Side-chain swaps in an antibody Fv against protein YxiB

How does an antibody grip a helical surface that mixes charged side chains with aromatic and aliphatic ones? This site on protein YxiB, from Bacilli, poses that problem: covering nonpolar surface is favorable, but burying a charge without a partner is costly.

Target sequence: MHSEMLLHSVKADLHEKQEQIHQLKRVLHEIRQIKHDFSEAQHLIHRPHLNREAWRGTHAERFEDIREGMNKAYQQIKSDQVSGIIESIEGKIHSLEGDVYSIRRQITRIEHEIEKEKHKK

Starting Fv: VH: QVQLVESGGGVVRPGRSLRLSCAASGFTLSSSDMNWVRQAPGKGLEWVAYINYDGSRKMYRDSVKGRFTISRDDSKNTLYLQMNSLRTEDTAVYYCARASNGDDDSDYFYGAMDVWGLGTTVTVSS VL: DIVMTQSPLSLSVTPGEPASISCRSSQSRSGYISNFDLDWYLQKPGHSPQLLIYLGDILYSGVPDRFSGSGSGTEYTLKISRVEAEDVGVYYCMQGLQFSATFGQGTKLEIK

The predicted pose of the binder on its target:
Amino acid sequence: MHSEMLLHSVKADLHEKQEQIHQLKRVLHEIRQIKHDFSEAQHLIHRPHLNREAWRGTHAERFEDIREGMNKAYQQIKSDQVSGIIESIEGKIHSLEGDVYSIRRQITRIEHEIEKEKHKK
Amino acid sequence: QVQLVESGGGVVRPGRSLRLSCAASGFTLSSSDMNWVRQAPGKGLEWVAYINYDGSRKMYRDSVKGRFTISRDDSKNTLYLQMNSLRTEDTAVYYCARASNGDDDSDYFYGAMDVWGLGTTVTVSS
Amino acid sequence: DIVMTQSPLSLSVTPGEPASISCRSSQSRSGYISNFDLDWYLQKPGHSPQLLIYLGDILYSGVPDRFSGSGSGTEYTLKISRVEAEDVGVYYCMQGLQFSATFGQGTKLEIK
Repeated sequence: MHSEMLLHSVKADLHEKQEQIHQLKRVLHEIRQIKHDFSEAQHLIHRPHLNREAWRGTHAERFEDIREGMNKAYQQIKSDQVSGIIESIEGKIHSLEGDVYSIRRQITRIEHEIEKEKHKK
Repeated sequence: QVQLVESGGGVVRPGRSLRLSCAASGFTLSSSDMNWVRQAPGKGLEWVAYINYDGSRKMYRDSVKGRFTISRDDSKNTLYLQMNSLRTEDTAVYYCARASNGDDDSDYFYGAMDVWGLGTTVTVSS
Repeated sequence: DIVMTQSPLSLSVTPGEPASISCRSSQSRSGYISNFDLDWYLQKPGHSPQLLIYLGDILYSGVPDRFSGSGSGTEYTLKISRVEAEDVGVYYCMQGLQFSATFGQGTKLEIK
């Protein structure tokens, strides 16, 4: 009786954690797609190519400075910010998967105790 | 009859590579989590690597991480351990083992290693 | 990292007498219940390991009921009520952690 109430509660916790894993995996997929799209768009920083014979002077030098700054910012966002978020989500998924493993073993033991009590006669 | 048979062991020099195979029969590998466990001569059991039933999760002991790769080929019902950059301390008998999820005689998930292979010997010496 | 410490490391027993093997985990396992993730294995001379007890005290199929497991928290015990000649070998406790396993160092059981 008490073991069956515990089992119901533990199974509810298992379901909640599995749902959290599912949601985090979806978010991770979306963030990886954003990272990919961001990387694909990075080549746009290098357009138009400024030909030295066709584009000169102070405006060309300023444009190249801006382009260099944009490229540095792209790399910083991609490597420092987005990758950090991915690693954090991956870490949380790993932790939750460990919890699920532990909870499933516990459910098996609780089910065994319930079955043992049924055959105690 | 449920059976695991390892192969691919041998004598190699440090820095070389070996690939171990573990052939499963009497059950479908794709329904089971699998482990590699090793035992150095005269020593105890030491867990090496884990792979879950669909290959989406792999885990390694720290001392082999980056050098060893566990994999599975469910179409051949075979588990693998690719061992690169071998060291003398990797010398051992290597066992593959099935982590029980209760598919054979029970519906219980308990994760214990209920089927073990015969072992294959890896010797790393100069 | 979890360290599993077995005691004694060697045990010599007269046939028909009881034997007891202890296993201590360096960390207490938290959960809804105790005594859920400690398994026991036997490796007979010249053989692969075999599962004896899982989830603390549940006998694996075909294991004689003279074997029993107990314990909780960090302390676990394997008992053999009457040792027989076939029980000779090395006994290992094992505790799983996040799909990995940690074995104790083993206890060699011999017959006097």

HC and LC mark the binder's heavy and light chains, each numbered sequentially, and residues without a chain label belong to the target. Each mutant is built from and compared with the incumbent, the best design so far. All structures and binding changes are computed predictions, not measurements.

1. Does binding survive LC Tyr32→Ser and LC Ile33→Glu intact? Result: No, predicted binding weakens sharply. In the incumbent's CDR-L1, the tyrosine lies against Leu6, Val10 and Asp13 and hydrogen-bonds to Asp13, while the isoleucine meets Gln106, Arg109 and Ile110. The mutant cannot be placed reliably on the target. Lost nonpolar packing is a plausible cause, though neither swap is tested alone.

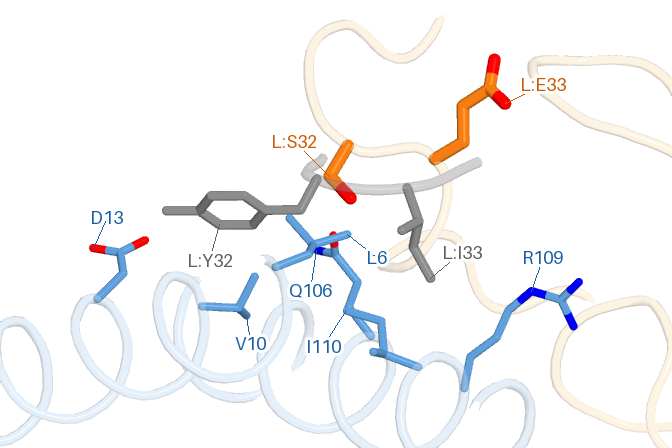
LC Tyr32→Ser and Ile33→Glu, overlaid on the earlier pose near Val10, Asp13 and Ile110, with old side chains gray, new ones orange and target residues blue. These views use one predicted model apiece and draw its polar contacts as dashes; some don't hold up in repeat predictions, and the text doesn't count them.

2. Does LC Ala101→Leu improve binding, or is it a liability? Result: It improves predicted binding and is carried forward. This CDR-L3 alanine has no consistent contact, whereas leucine reaches the target's Tyr101. HC Tyr50 also settles against that ring, although HC Arg57 loses its salt bridge to Glu97. Better burial of the ring probably explains the gain.

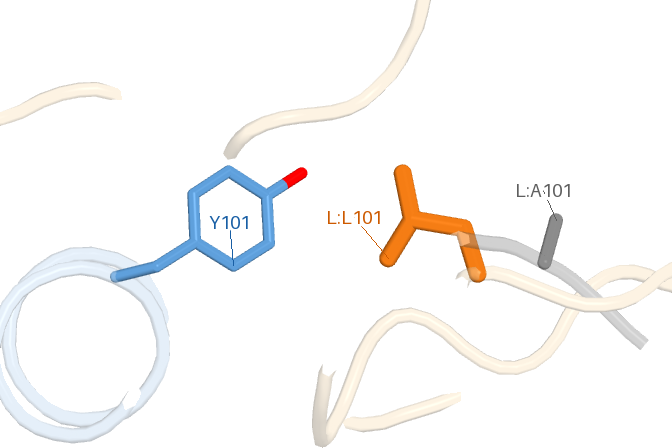
LC Ala101→Leu beside the target's Tyr101.

3. Do HC Asp107→Gly and LC Leu55→Ile make this a weaker binder? Result: No, modelled binding is about the same, and the incumbent stays. Glycine in CDR-H3 gains a backbone hydrogen bond to Thr108. In CDR-L2, isoleucine keeps leucine's contacts with Thr108 and Arg109 and adds Arg105. The extra contacts bring no clear benefit.

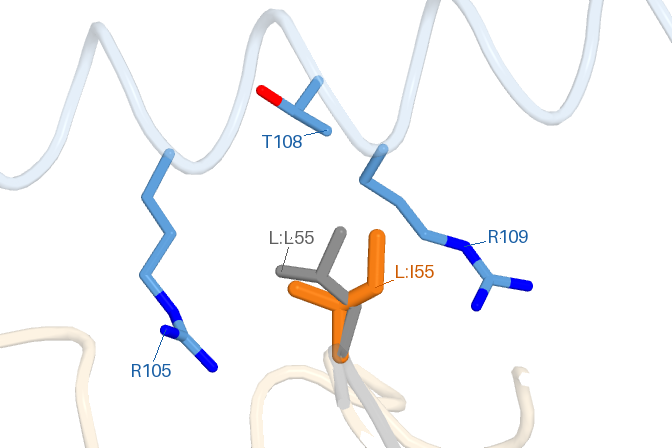
LC Leu55→Ile with Arg105, Thr108 and Arg109.

4. Were the binder to carry HC Ala112→Trp, how would it fare? Result: It is predicted to do far worse than the incumbent. This CDR-H3 alanine only grazes Arg105, and with tryptophan no dependable binding arrangement emerges. There may be no room for so large a ring.

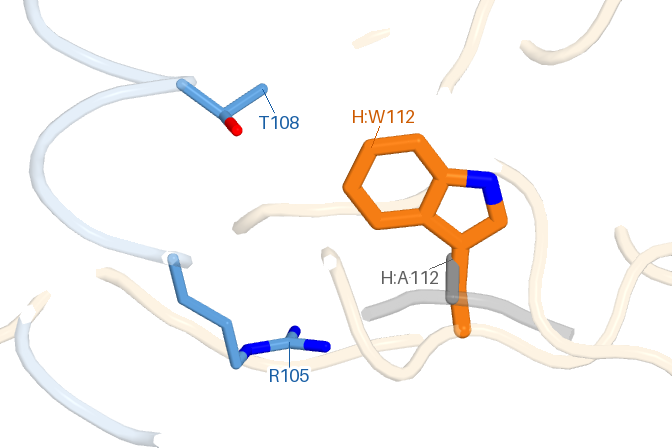
HC Ala112→Trp near Arg105 and Thr108.

5. Imagine a mutant differing only by LC Gly96→Ala. How would its affinity compare? Result: Expected affinity is comparable, so glycine stays. This CDR-L3 position trades a backbone hydrogen bond to Arg105 for packing against it, and HC Tyr110 loses touch with Thr108. A methyl group seems tolerable here.

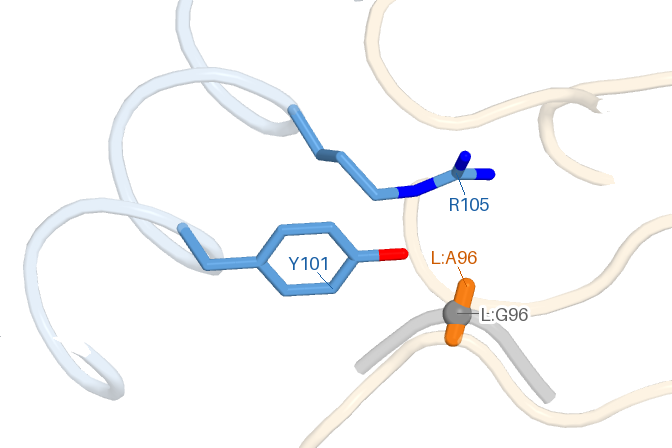
LC Gly96→Ala with Tyr101 and Arg105.

6. Does binding survive HC Tyr110→Pro intact? Result: Yes, predicted binding improves, making this the incumbent. Proline gives up tyrosine's packing against Thr108 but keeps the backbone hydrogen bond to Arg105. Elsewhere, LC Ile33 gains a backbone hydrogen bond to Gln106 and LC Phe99 meets Gly98. Proline may favor a useful CDR-H3 shape, but its own contacts do not explain the gain.

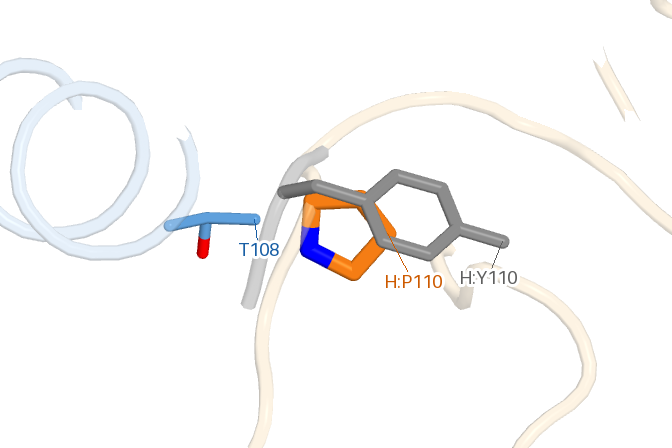
HC Tyr110→Pro beside Thr108.

7. Do HC Arg57→Val and HC Pro110→Arg improve binding, or are they a liability? Result: They improve computed binding, and both are kept. Valine in CDR-H2 rests against Glu97 as arginine did, and HC Arg110 retains the backbone bond to Arg105. LC Arg29 gains a hydrogen bond to Ser102, while LC Ile33 and LC Phe36 lose contacts with Gln106. The cause is unclear, and neither swap can claim the credit alone.

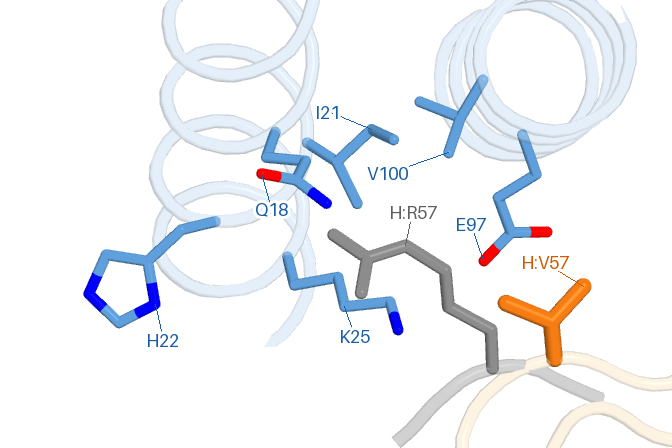
HC Arg57→Val with nearby target residues including Lys25, Glu97 and Val100.

8. Do LC Tyr32→Phe and LC Ile33→Asp make this a weaker binder? Result: No, predicted binding is essentially unchanged, and neither is adopted. Phenylalanine loses the hydrogen bonds to Asp13 and Gln106 but lies against Leu6 and Ile110. Aspartate gives up isoleucine's packing and merely brushes Arg109. Set beside the serine and glutamate pair, this suggests that the ring at LC position 32 matters more than its hydroxyl.

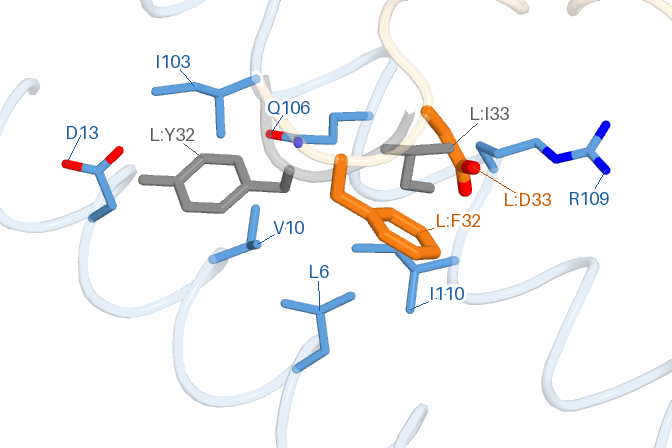
LC Tyr32→Phe and Ile33→Asp near Leu6, Asp13, Gln106, Arg109 and Ile110.

9. Were the binder to carry LC Gly96→Tyr, how would it fare? Result: It is expected to bind less well than the incumbent. Tyrosine presses against Tyr101 and Arg105, which glycine hardly reaches. However, the salt bridge from LC Asp37 to Arg105 disappears, as does the bond from LC Arg29 to Ser102. The added bulk may disturb these polar pairings.

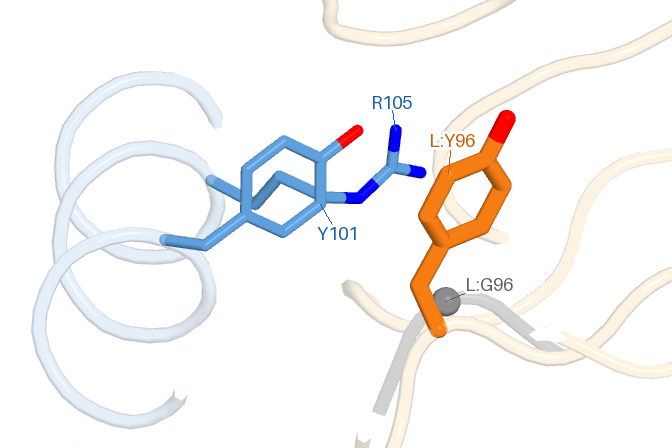
LC Gly96→Tyr with Tyr101 and Arg105.

10. Imagine a mutant differing only by LC Leu101→Phe. How would its affinity compare? Result: Predicted affinity is roughly unchanged, and leucine stays. Both side chains cover the target's Tyr101, so either hydrophobic group appears to serve. Nearby, new contacts with Ser102 and Arg105 may offset polar bonds lost at Arg104 and Arg105.

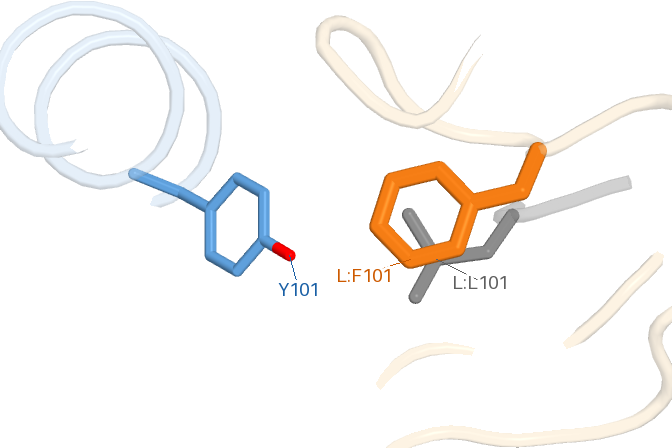
LC Leu101→Phe beside the target's Tyr101.

11. Does binding survive LC Phe36→Lys intact? Result: Yes, modelled binding improves, and lysine joins the incumbent. By now this CDR-L1 phenylalanine has no stable target contact. Lysine sits near Arg109, a normally repulsive pairing, and LC Arg29 loses its bond to Ser102. These contacts do not account for the improvement.

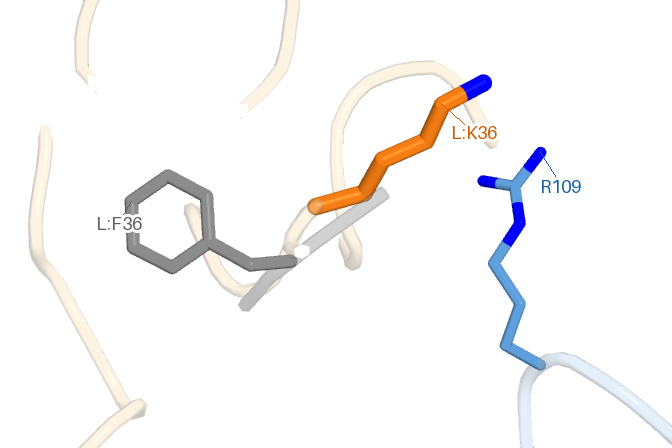
LC Phe36→Lys near Arg109.

12. Do HC Met59→Tyr and LC Tyr32→Lys improve binding, or are they a liability? Result: The pair is a predicted liability and is dropped. In CDR-H2, methionine touches His94 and Glu97, whereas tyrosine touches His94 and hydrogen-bonds to the backbone of His94 and Gly98. Lysine forms a salt bridge with Asp13 but forfeits the ring's packing against Val10, Asp13 and Ile103. This again fits a preference for an aromatic at LC position 32, although the HC swap may contribute.

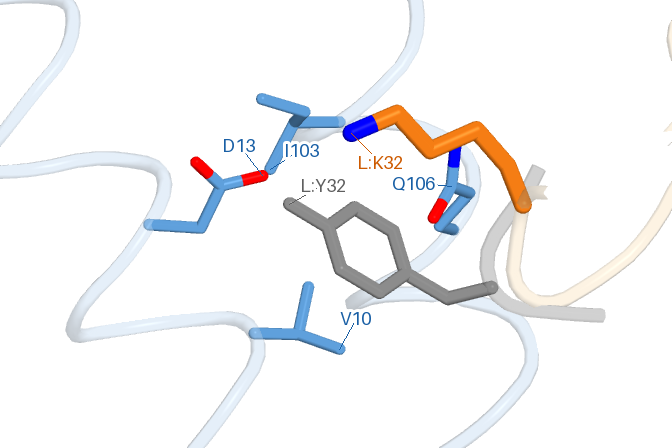
LC Tyr32→Lys with Val10, Asp13, Ile103 and Gln106.

13. Do LC Leu55→Glu and LC Gly96→Trp make this a weaker binder? Result: Yes, it is predicted to be much weaker. Leucine spans Arg105, Thr108 and Arg109, while glutamate scarcely meets Arg109 despite its opposite charge. Tryptophan leans on Arg105, the binder shifts, and HC Asp33 and HC Tyr53 lose hold of Arg104. Lost packing and crowding could both be responsible.

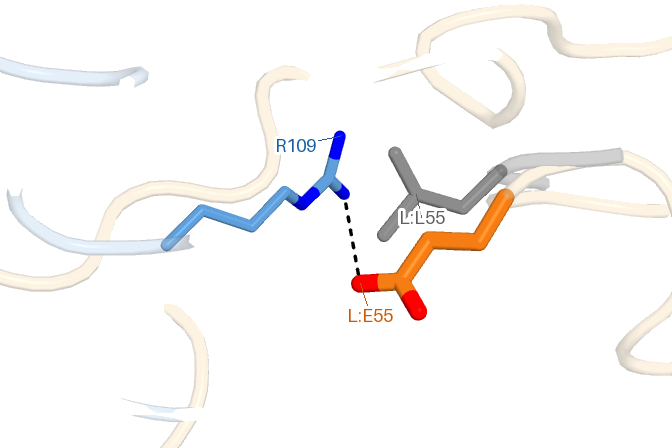
LC Leu55→Glu near Arg109, with the old binder overlaid on the new pose.

14. Were the binder to carry HC Phe109→Thr and LC Asp39→Tyr, how would it fare? Result: Its computed binding falls far below the incumbent's. The CDR-H3 phenylalanine nestles against Tyr101, Arg104 and Arg105, and the aspartate forms a salt bridge with Arg105. The mutant has no trustworthy bound structure. Removing a ring and a countercharge around the same arginine is probably costly, but their shares cannot be separated.

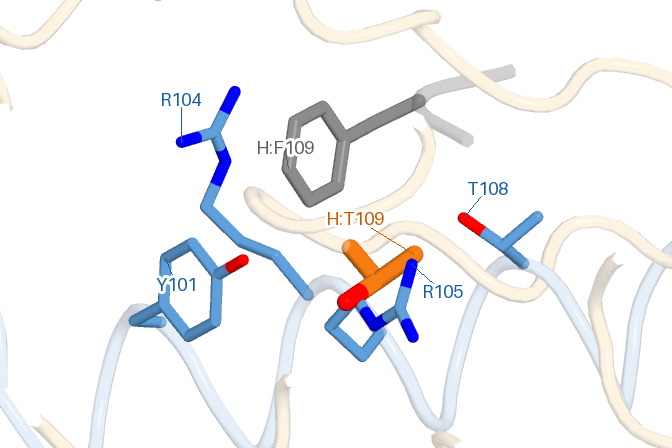
HC Phe109→Thr, overlaid on the earlier pose, with Tyr101, Arg104, Arg105 and Thr108.

15. Imagine a mutant differing only by LC Phe99→Tyr. How would its affinity compare? Result: Predicted affinity is lower, so phenylalanine stays. The CDR-L3 ring still meets Tyr101 and now reaches Gly98, but LC Asp37 loses its salt bridge to Arg105. That bridge also vanishes in the neutral LC Leu101→Phe mutant, so the cost may lie partly in accommodating the hydroxyl.

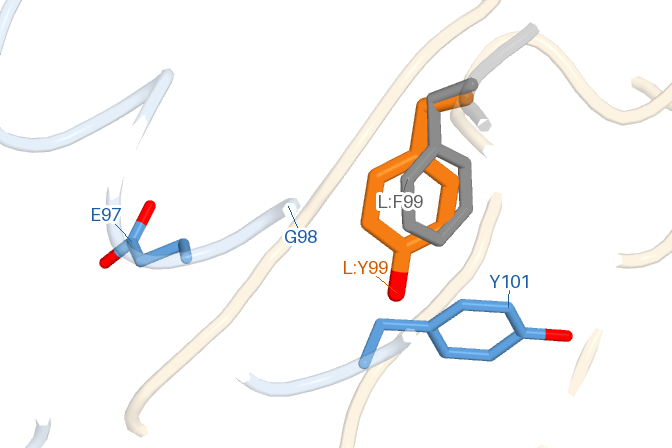
LC Phe99→Tyr with Glu97, Gly98 and Tyr101.

The best design overall is mutant 11, predicted to bind far better than the start. It carries HC Arg57→Val, HC Tyr110→Arg (by way of proline), LC Phe36→Lys and LC Ala101→Leu.

Final Fv: VH: QVQLVESGGGVVRPGRSLRLSCAASGFTLSSSDMNWVRQAPGKGLEWVAYINYDGSVKMYRDSVKGRFTISRDDSKNTLYLQMNSLRTEDTAVYYCARASNGDDDSDYFRGAMDVWGLGTTVTVSS VL: DIVMTQSPLSLSVTPGEPASISCRSSQSRSGYISNKDLDWYLQKPGHSPQLLIYLGDILYSGVPDRFSGSGSGTEYTLKISRVEAEDVGVYYCMQGLQFSLTFGQGTKLEIK

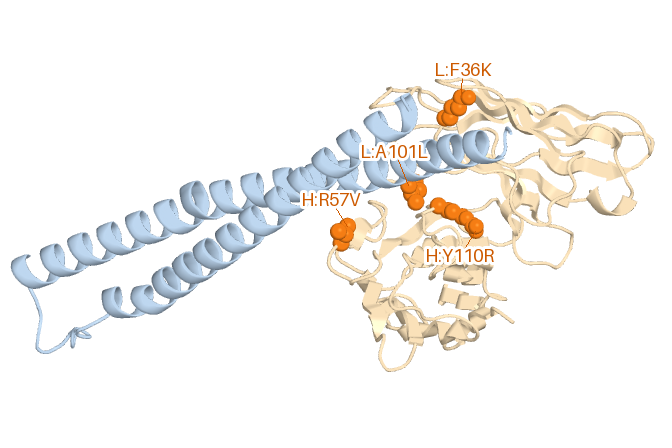
The final complex, with the target pale blue, the binder pale orange and side chains that differ from the start as orange spheres.

What does this target want from a binder? The predictions favor nonpolar cover for Tyr101, supplied by HC Tyr50, HC Phe109, LC Phe99 and leucine or phenylalanine at LC position 101. The favored design also gives the target's arginines both countercharges and packing. HC Asp33 pairs with Arg104, LC Asp37 and LC Asp39 with Arg105, and LC Asp57 with Arg109, while a branched hydrophobic residue at LC position 55 lies across Arg105, Thr108 and Arg109. Paired swaps point to an aromatic ring at LC position 32. HC position 110 bonds through its backbone and accepts varied side chains, and LC Lys36 is favored for reasons the contacts leave open.

The predictions argue against large rings at LC position 96 and HC position 112, a hydroxyl on LC Phe99, and giving up HC Phe109 and LC Asp39 together. Mutants that trade packing for a complementary charge at LC position 32 or 55 also fare poorly, though each carries a second swap.